# A nanobody against an Acidobacteriota ferredoxin

The surface this nanobody covers on its target, a ferredoxin from Acidobacteriota, consists of short stretches of strand and neighbouring loops. It is rich in histidine and tryptophan, with both basic and acidic side chains nearby. All structures and binding outcomes here are computed, and none is measured.

Target sequence: MPGAFRFAGVMALVRVAAAADLGADSVLEVLVGDTPYAICNVGGKITALYGICPHRGGPLGQGAIAGQNVLCPWHAWEWNCATGVNDMDPSKKVAVCDLKIEGGEILLSLPD

Starting nanobody: EVQLVESGGGLVQAGDSLRLSCTASGRTLGDDAVAWFRQAPGKEREFVSVIFLRPGKTDYADSVRGRFSISADSAKNTVYLQMNSLKPEDTAVYYCAVMSEPRWGGRERAEAYDHWGQGTQVTVSS

Here is the predicted structure of the unmutated complex.
Amino acid sequence: MPGAFRFAGVMALVRVAAAADLGADSVLEVLVGDTPYAICNVGGKITALYGICPHRGGPLGQGAIAGQNVLCPWHAWEWNCATGVNDMDPSKKVAVCDLKIEGGEILLSLPD
Amino acid sequence: EVQLVESGGGLVQAGDSLRLSCTASGRTLGDDAVAWFRQAPGKEREFVSVIFLRPGKTDYADSVRGRFSISADSAKNTVYLQMNSLKPEDTAVYYCAVMSEPRWGGRERAEAYDHWGQGTQVTVSS
């Protein structure tokens, strides 16, 4: 068989943090391999974004929560924690990563 | 090399307004953060205000919030500090500073800024 023929990967759940370690209105950087993700807690709702700011590559997970948004620690660009959409330009976004909470653990749903 | 020149200082009465300018030369400011600091006699430099030029996000020291406003004119490579409702406590030398690799968390620390102007005196008489 030709080597270029591949099946699409299934999604896998990857444990990245305990939910108890992510306080209200805070953000946490987690790494899966070399890929960073920003895990946001806004008012008790936990969401996940791809962790690299589209502006200049700043580490979103090392930033802070501002209202409904994560604020990049470099130039303070803000991205909605649920939708990934920029606060000033709706054509700009950060990818949203699905997750679930099982037994108090945060699991990211990532391609395998 | 960026060079920063402040202007617009002077002697004013309490309650007056004054606008300071910080003009950069040597390069065009882009993704920089530009801040105003001030230093009264016998005191440490203290943070006044900052603008992160893209996306235009600003912050202020609590002592000036609501009275001072920072802005930029990219066509003129210039940052402004509009100072309203001036008080004798605002008397200081005002410095413009640039953080060429900006970080939000470092915005209030003078050590995070890599280029400084020479300062402009603001004196507010009671």

The patch comprises target Leu71 through Glu78, plus loop residues His55, Arg56, Asp87 and Met88. All three of the binder's complementarity-determining regions (CDRs) reach it. Numbering is sequential along each chain and follows no antibody scheme. Each trial mutates the current lead, initially the starting nanobody.

## The CDR1 aspartate and CDR3 arginine

Trial 1, Asp31Ser, replaces a CDR1 residue that hydrogen-bonds to target His55 and forms a salt bridge with target Arg56. The predicted outcome for target engagement is a large loss. The variant cannot be placed reliably on the target, plausibly because a neutral serine cannot sustain the charge pair.

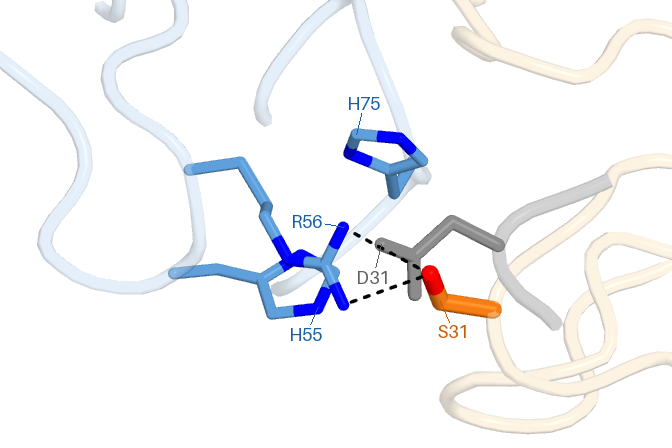
Asp31Ser beside target His55, Arg56 and His75, with the old side chain gray, the new one orange and target residues blue. In every panel, a dashed line is a polar contact in that particular model; the description keeps to bonds found in a majority of the models.

Trial 2, Arg103Val, changes a CDR3 residue that rests against target Trp74. Relative to the current lead, it makes the modelled interaction far weaker. No dependable binding arrangement emerges; a short, branched valine probably cannot cover the indole ring as arginine's long chain does.

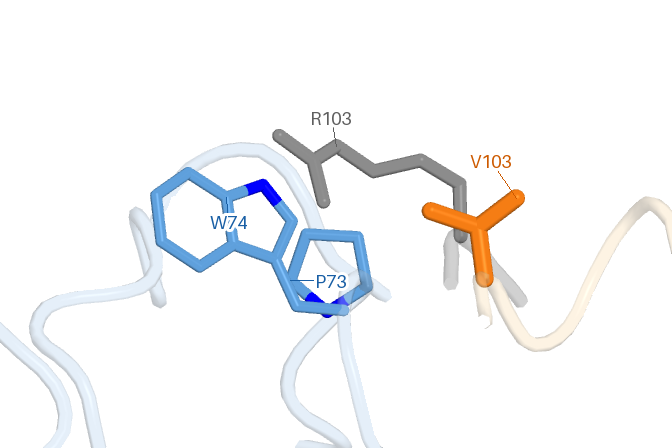
Arg103Val beside target Pro73 and Trp74.

Trial 3, Asp31Tyr, puts an aromatic ring in place of the aspartate paired with target His55 and Arg56. Modelling suggests that it greatly loosens binding. The complex is too uncertain to read contacts from, but tyrosine's hydroxyl appears to be no substitute for a negative charge.

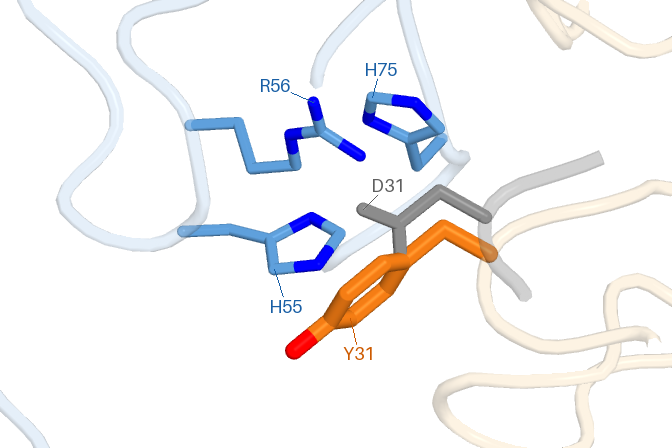
Asp31Tyr beside target His55, Arg56 and His75.

Trial 4, Asp31Ile, exchanges the same salt-bridging aspartate for a hydrophobic residue. The computed result is a large loss, with no trustworthy placement. Small polar, aromatic and aliphatic replacements all fare alike, which points to the missing carboxylate as the common cause. The starting nanobody remains the current lead.

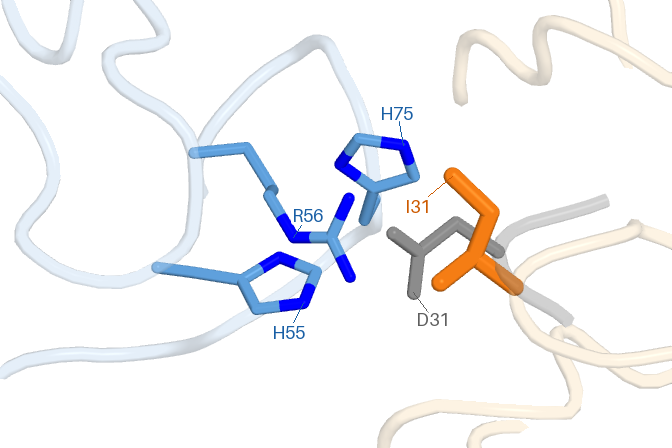
Asp31Ile beside target His55, Arg56 and His75.

## CDR2 and the CDR3 tryptophan

Trial 5, Arg54Gln, alters a CDR2 residue that makes a backbone hydrogen bond with target Trp77 and lies near the likewise positive target Arg56. The predicted interaction becomes far stronger, and the mutation is carried forward. Gln54 keeps the hydrogen bond and settles against target His55, as does binder Asp31. Relief of charge repulsion is the likely reason for the gain.

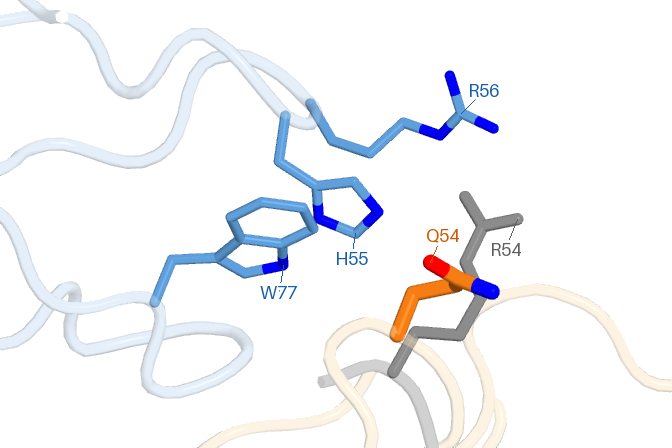
Arg54Gln beside target His55, Arg56 and Trp77.

Trial 6, Trp104Tyr, changes a CDR3 residue that lies against target Leu71 and Ala76 and shares backbone-to-backbone hydrogen bonds with target Pro73 and Trp74. The modelled complex suggests essentially unchanged binding, and the current lead keeps tryptophan. Tyr104 preserves these contacts and also leans on Pro73, so a smaller aromatic ring seems adequate in this design.

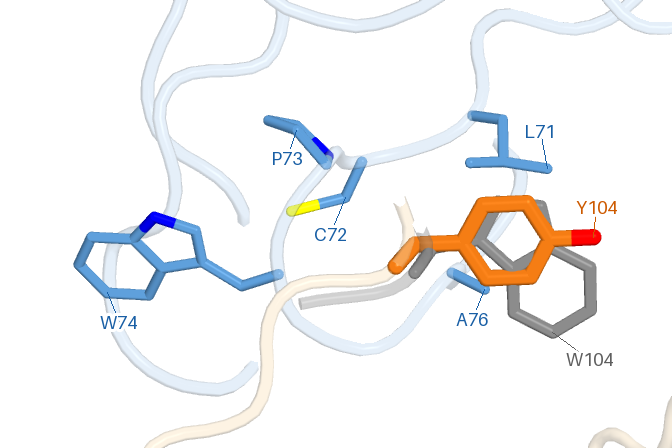
Trp104Tyr beside target Leu71, Cys72, Pro73, Trp74 and Ala76.

Trial 7, Gln54Tyr, replaces the glutamine that touches target His55 and bonds to target Trp77. The predicted effect on engagement is a loss, so glutamine stays. Tyr54 lies against both residues but lacks the backbone hydrogen bond. A bulky, rigid ring may suit this spot less well than a flexible amide.

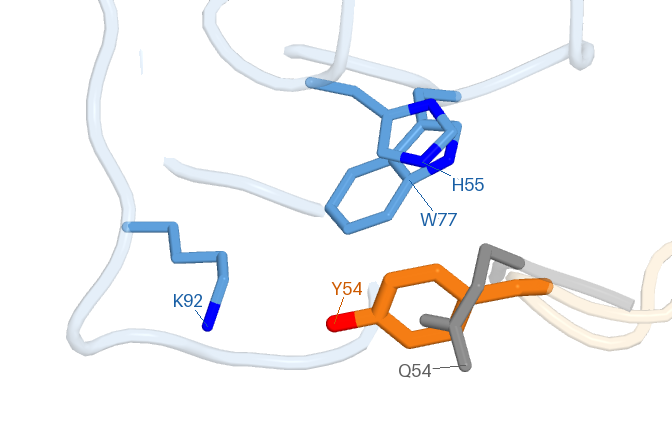
Gln54Tyr beside target His55, Trp77 and Lys92.

Trial 8, Pro55Leu, changes the CDR2 proline nestled against target Trp77 and Met88. Compared with the current lead, the computed interaction is far weaker, and proline is retained. The variant has no reliable placement; leucine may both crowd the site and release a loop shape that proline holds.

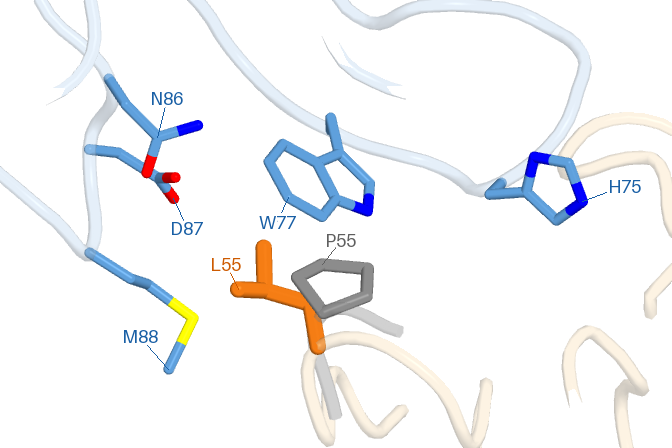
Pro55Leu beside target His75, Trp77, Asp87 and Met88.

## Along CDR3 and across to CDR2

Trial 9, Met99Asn, concerns a CDR3 residue with no persistent contact with the target. The model suggests tighter binding, and this variant becomes the current lead, carrying Gln54 and Asn99. The asparagine makes no lasting contact either, so contacts do not explain the gain. An indirect effect on loop shape is possible.

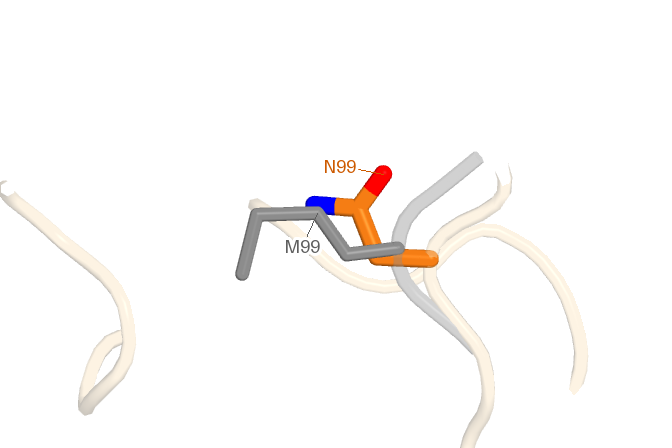
Met99Asn, with no target residue near enough to be drawn.

Trial 10 applies Trp104Tyr with Asn99 present, where tryptophan still touches target Leu71 and Ala76 and pairs with the backbone of target Pro73 and Trp74. The predicted outcome is a loss, so tryptophan stays. Tyr104 keeps those contacts and adds packing against Pro73, while binder Asp31 gains a backbone hydrogen bond to target His75. These contacts do not account for the decline, and tolerance of tyrosine may depend on the rest of CDR3.

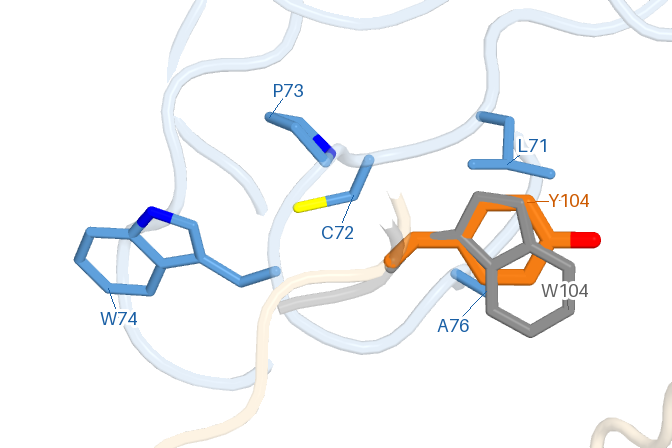
Trp104Tyr beside target Leu71, Cys72, Pro73, Trp74 and Ala76.

Trial 11, Gly105Phe, adds a ring where CDR3 only grazes target Pro73. The modelled interaction is neither appreciably stronger nor weaker, and the mutation is not kept. Phe105 reaches target Gly63, Ala64 and Pro73, but the extra packing may be offset by losing glycine's backbone freedom.

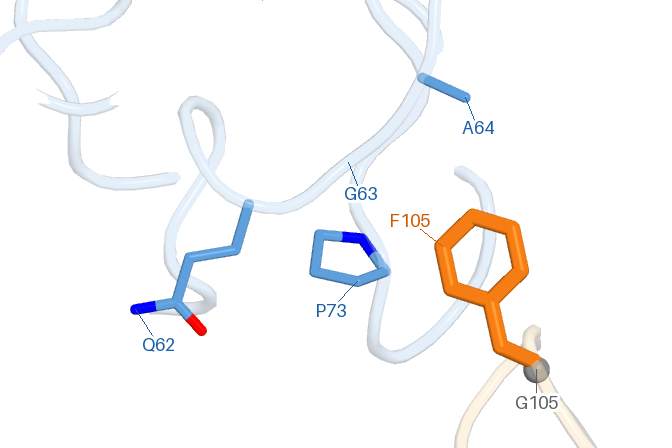
Gly105Phe beside target Gln62, Gly63, Ala64 and Pro73.

Trial 12 applies Gln54Tyr to the current lead, in which glutamine's steady contact is its backbone hydrogen bond with target Trp77. The modelled complex indicates looser binding, and glutamine remains. Tyr54 keeps the bond this time and touches target His55 and Trp77. Losing that bond therefore cannot explain both tyrosine results; an awkward fit of the ring could, though the contacts do not show it.

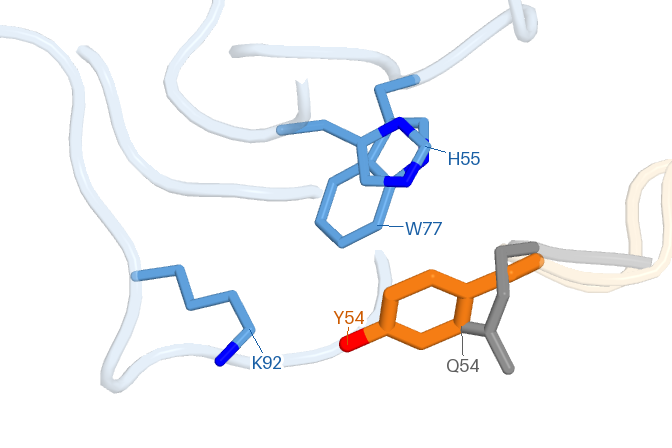
Gln54Tyr beside target His55, Trp77 and Lys92.

Trial 13, Pro102Thr, replaces the CDR3 proline that sits against target His75. Predicted engagement falls sharply, and proline stays. No convincing complex is found, perhaps because proline both supplies a contact and orients the neighbouring binder residues Arg103 and Trp104.

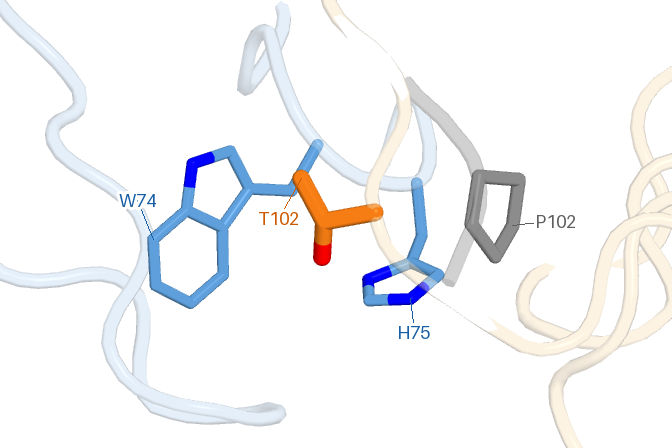
Pro102Thr, superimposed on the earlier design's pose, beside target Trp74 and His75.

Trial 14, Arg109Gln, removes a charge from a CDR3 position with no consistent target contact. The computed interaction is about as strong as before, leaving the current lead unchanged. Gln109 also finds no steady partner, suggesting that this position contributes little to the interface.

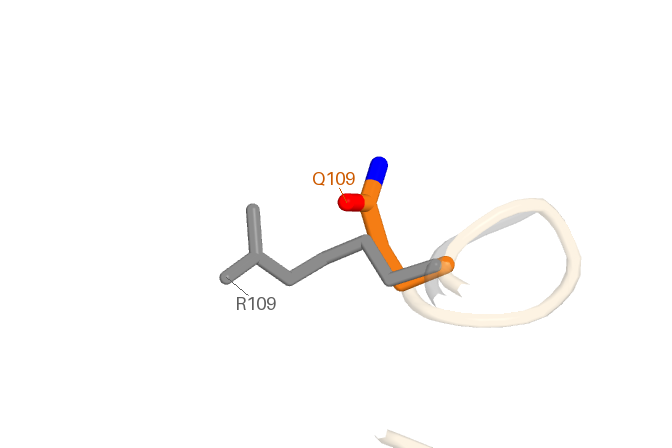
Arg109Gln, with no target residue near enough to be drawn.

## CDR2 against the target strand

Trial 15, Lys57Arg, changes a CDR2 residue that touches target Ala76 and forms a salt bridge with target Glu78. Modelling suggests that it tightens binding, and it joins the current lead. Arg57 keeps both contacts, lies along Glu78, hydrogen-bonds to the Ala76 backbone and adds a salt bridge with target Asp87. Binder Pro55 also picks up contact with target Ala76 and Met88. Arginine's broad guanidinium group probably links partners that lysine's amine cannot reach together.

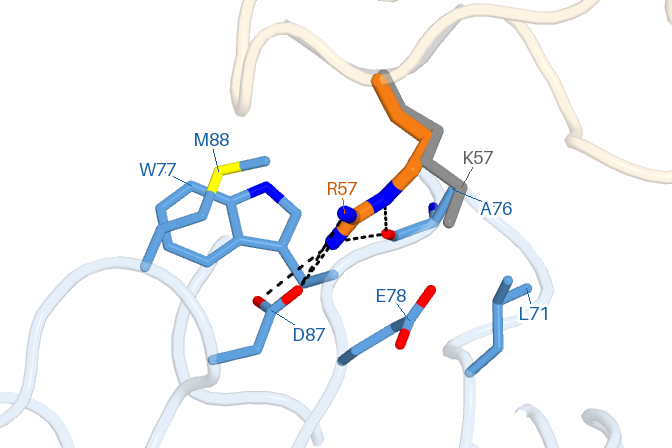
Lys57Arg beside target Ala76, Trp77, Glu78, Asp87 and Met88.

Trial 16, Phe52Gly, removes the CDR2 ring that meets target His75. The predicted outcome is a large loss, so phenylalanine is kept. The binder's position becomes uncertain, likely because glycine leaves a gap beside the histidine and makes the loop more flexible.

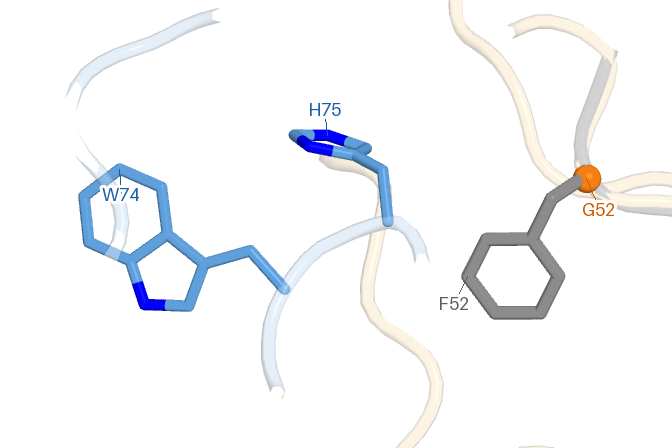
Phe52Gly, superimposed on the earlier design's pose, beside target Trp74 and His75.

Trial 17, Pro55Phe, replaces the proline now touching target Ala76, Trp77 and Met88. Relative to the current lead, the expected interaction is far weaker, and the mutation is dropped. As with leucine, no reliable complex emerges, consistent with a need for proline's compact shape or constrained backbone.

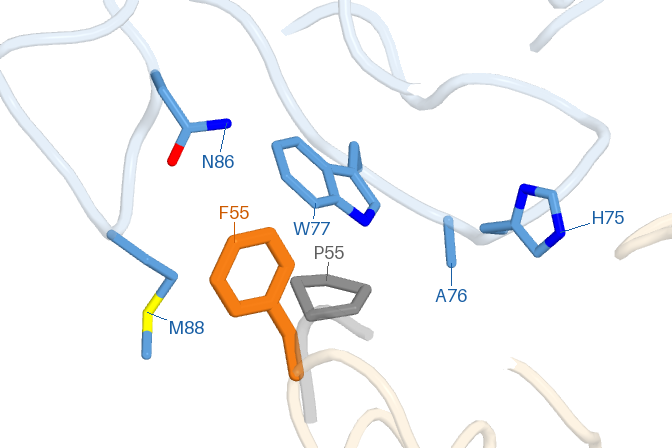
Pro55Phe beside target His75, Ala76, Trp77 and Met88.

## The whole interface

The best design overall carries Arg54Gln, Lys57Arg and Met99Asn. It is predicted to bind far better than the starting nanobody, and its interface is modelled with confidence.

Final sequence: EVQLVESGGGLVQAGDSLRLSCTASGRTLGDDAVAWFRQAPGKEREFVSVIFLQPGRTDYADSVRGRFSISADSAKNTVYLQMNSLKPEDTAVYYCAVNSEPRWGGRERAEAYDHWGQGTQVTVSS

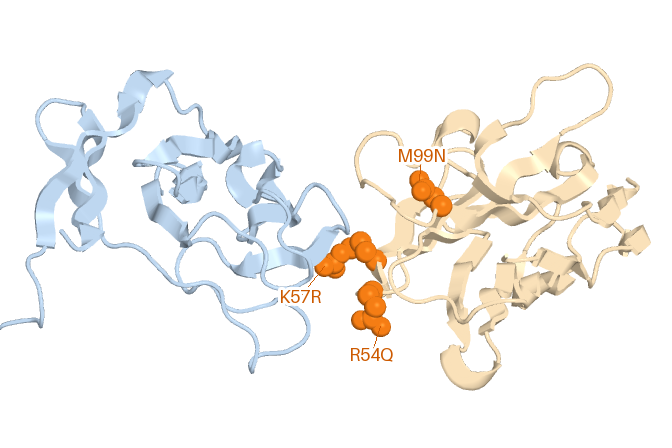
The final complex, with the target pale blue, the binder pale orange and side chains that differ from the start as orange spheres.

The predictions favor a binder that matches the target's local charges. Near target His55 and Arg56, they favor aspartate at binder position 31 and a neutral, flexible glutamine at 54. Facing target Glu78 and Asp87, they prefer arginine to lysine at binder position 57.

The packing is carried by binder Phe52 and Pro102 against target His75, binder Pro55 against target Ala76, Trp77 and Met88, and the long chain of binder Arg103 against target Trp74. Binder position 104 combines aromatic packing with backbone pairing, and tryptophan is the safer choice there. Asparagine is favored over methionine at binder position 99, for reasons the contacts leave open.

In the binder, the predictions argue against removing the charge at 31, placing arginine or tyrosine at 54, replacing the proline at 55 or 102, or cutting back the side chain at 52 or 103. Added contact alone is a poor guide, since phenylalanine at 105 touches more of the target without improving predicted binding.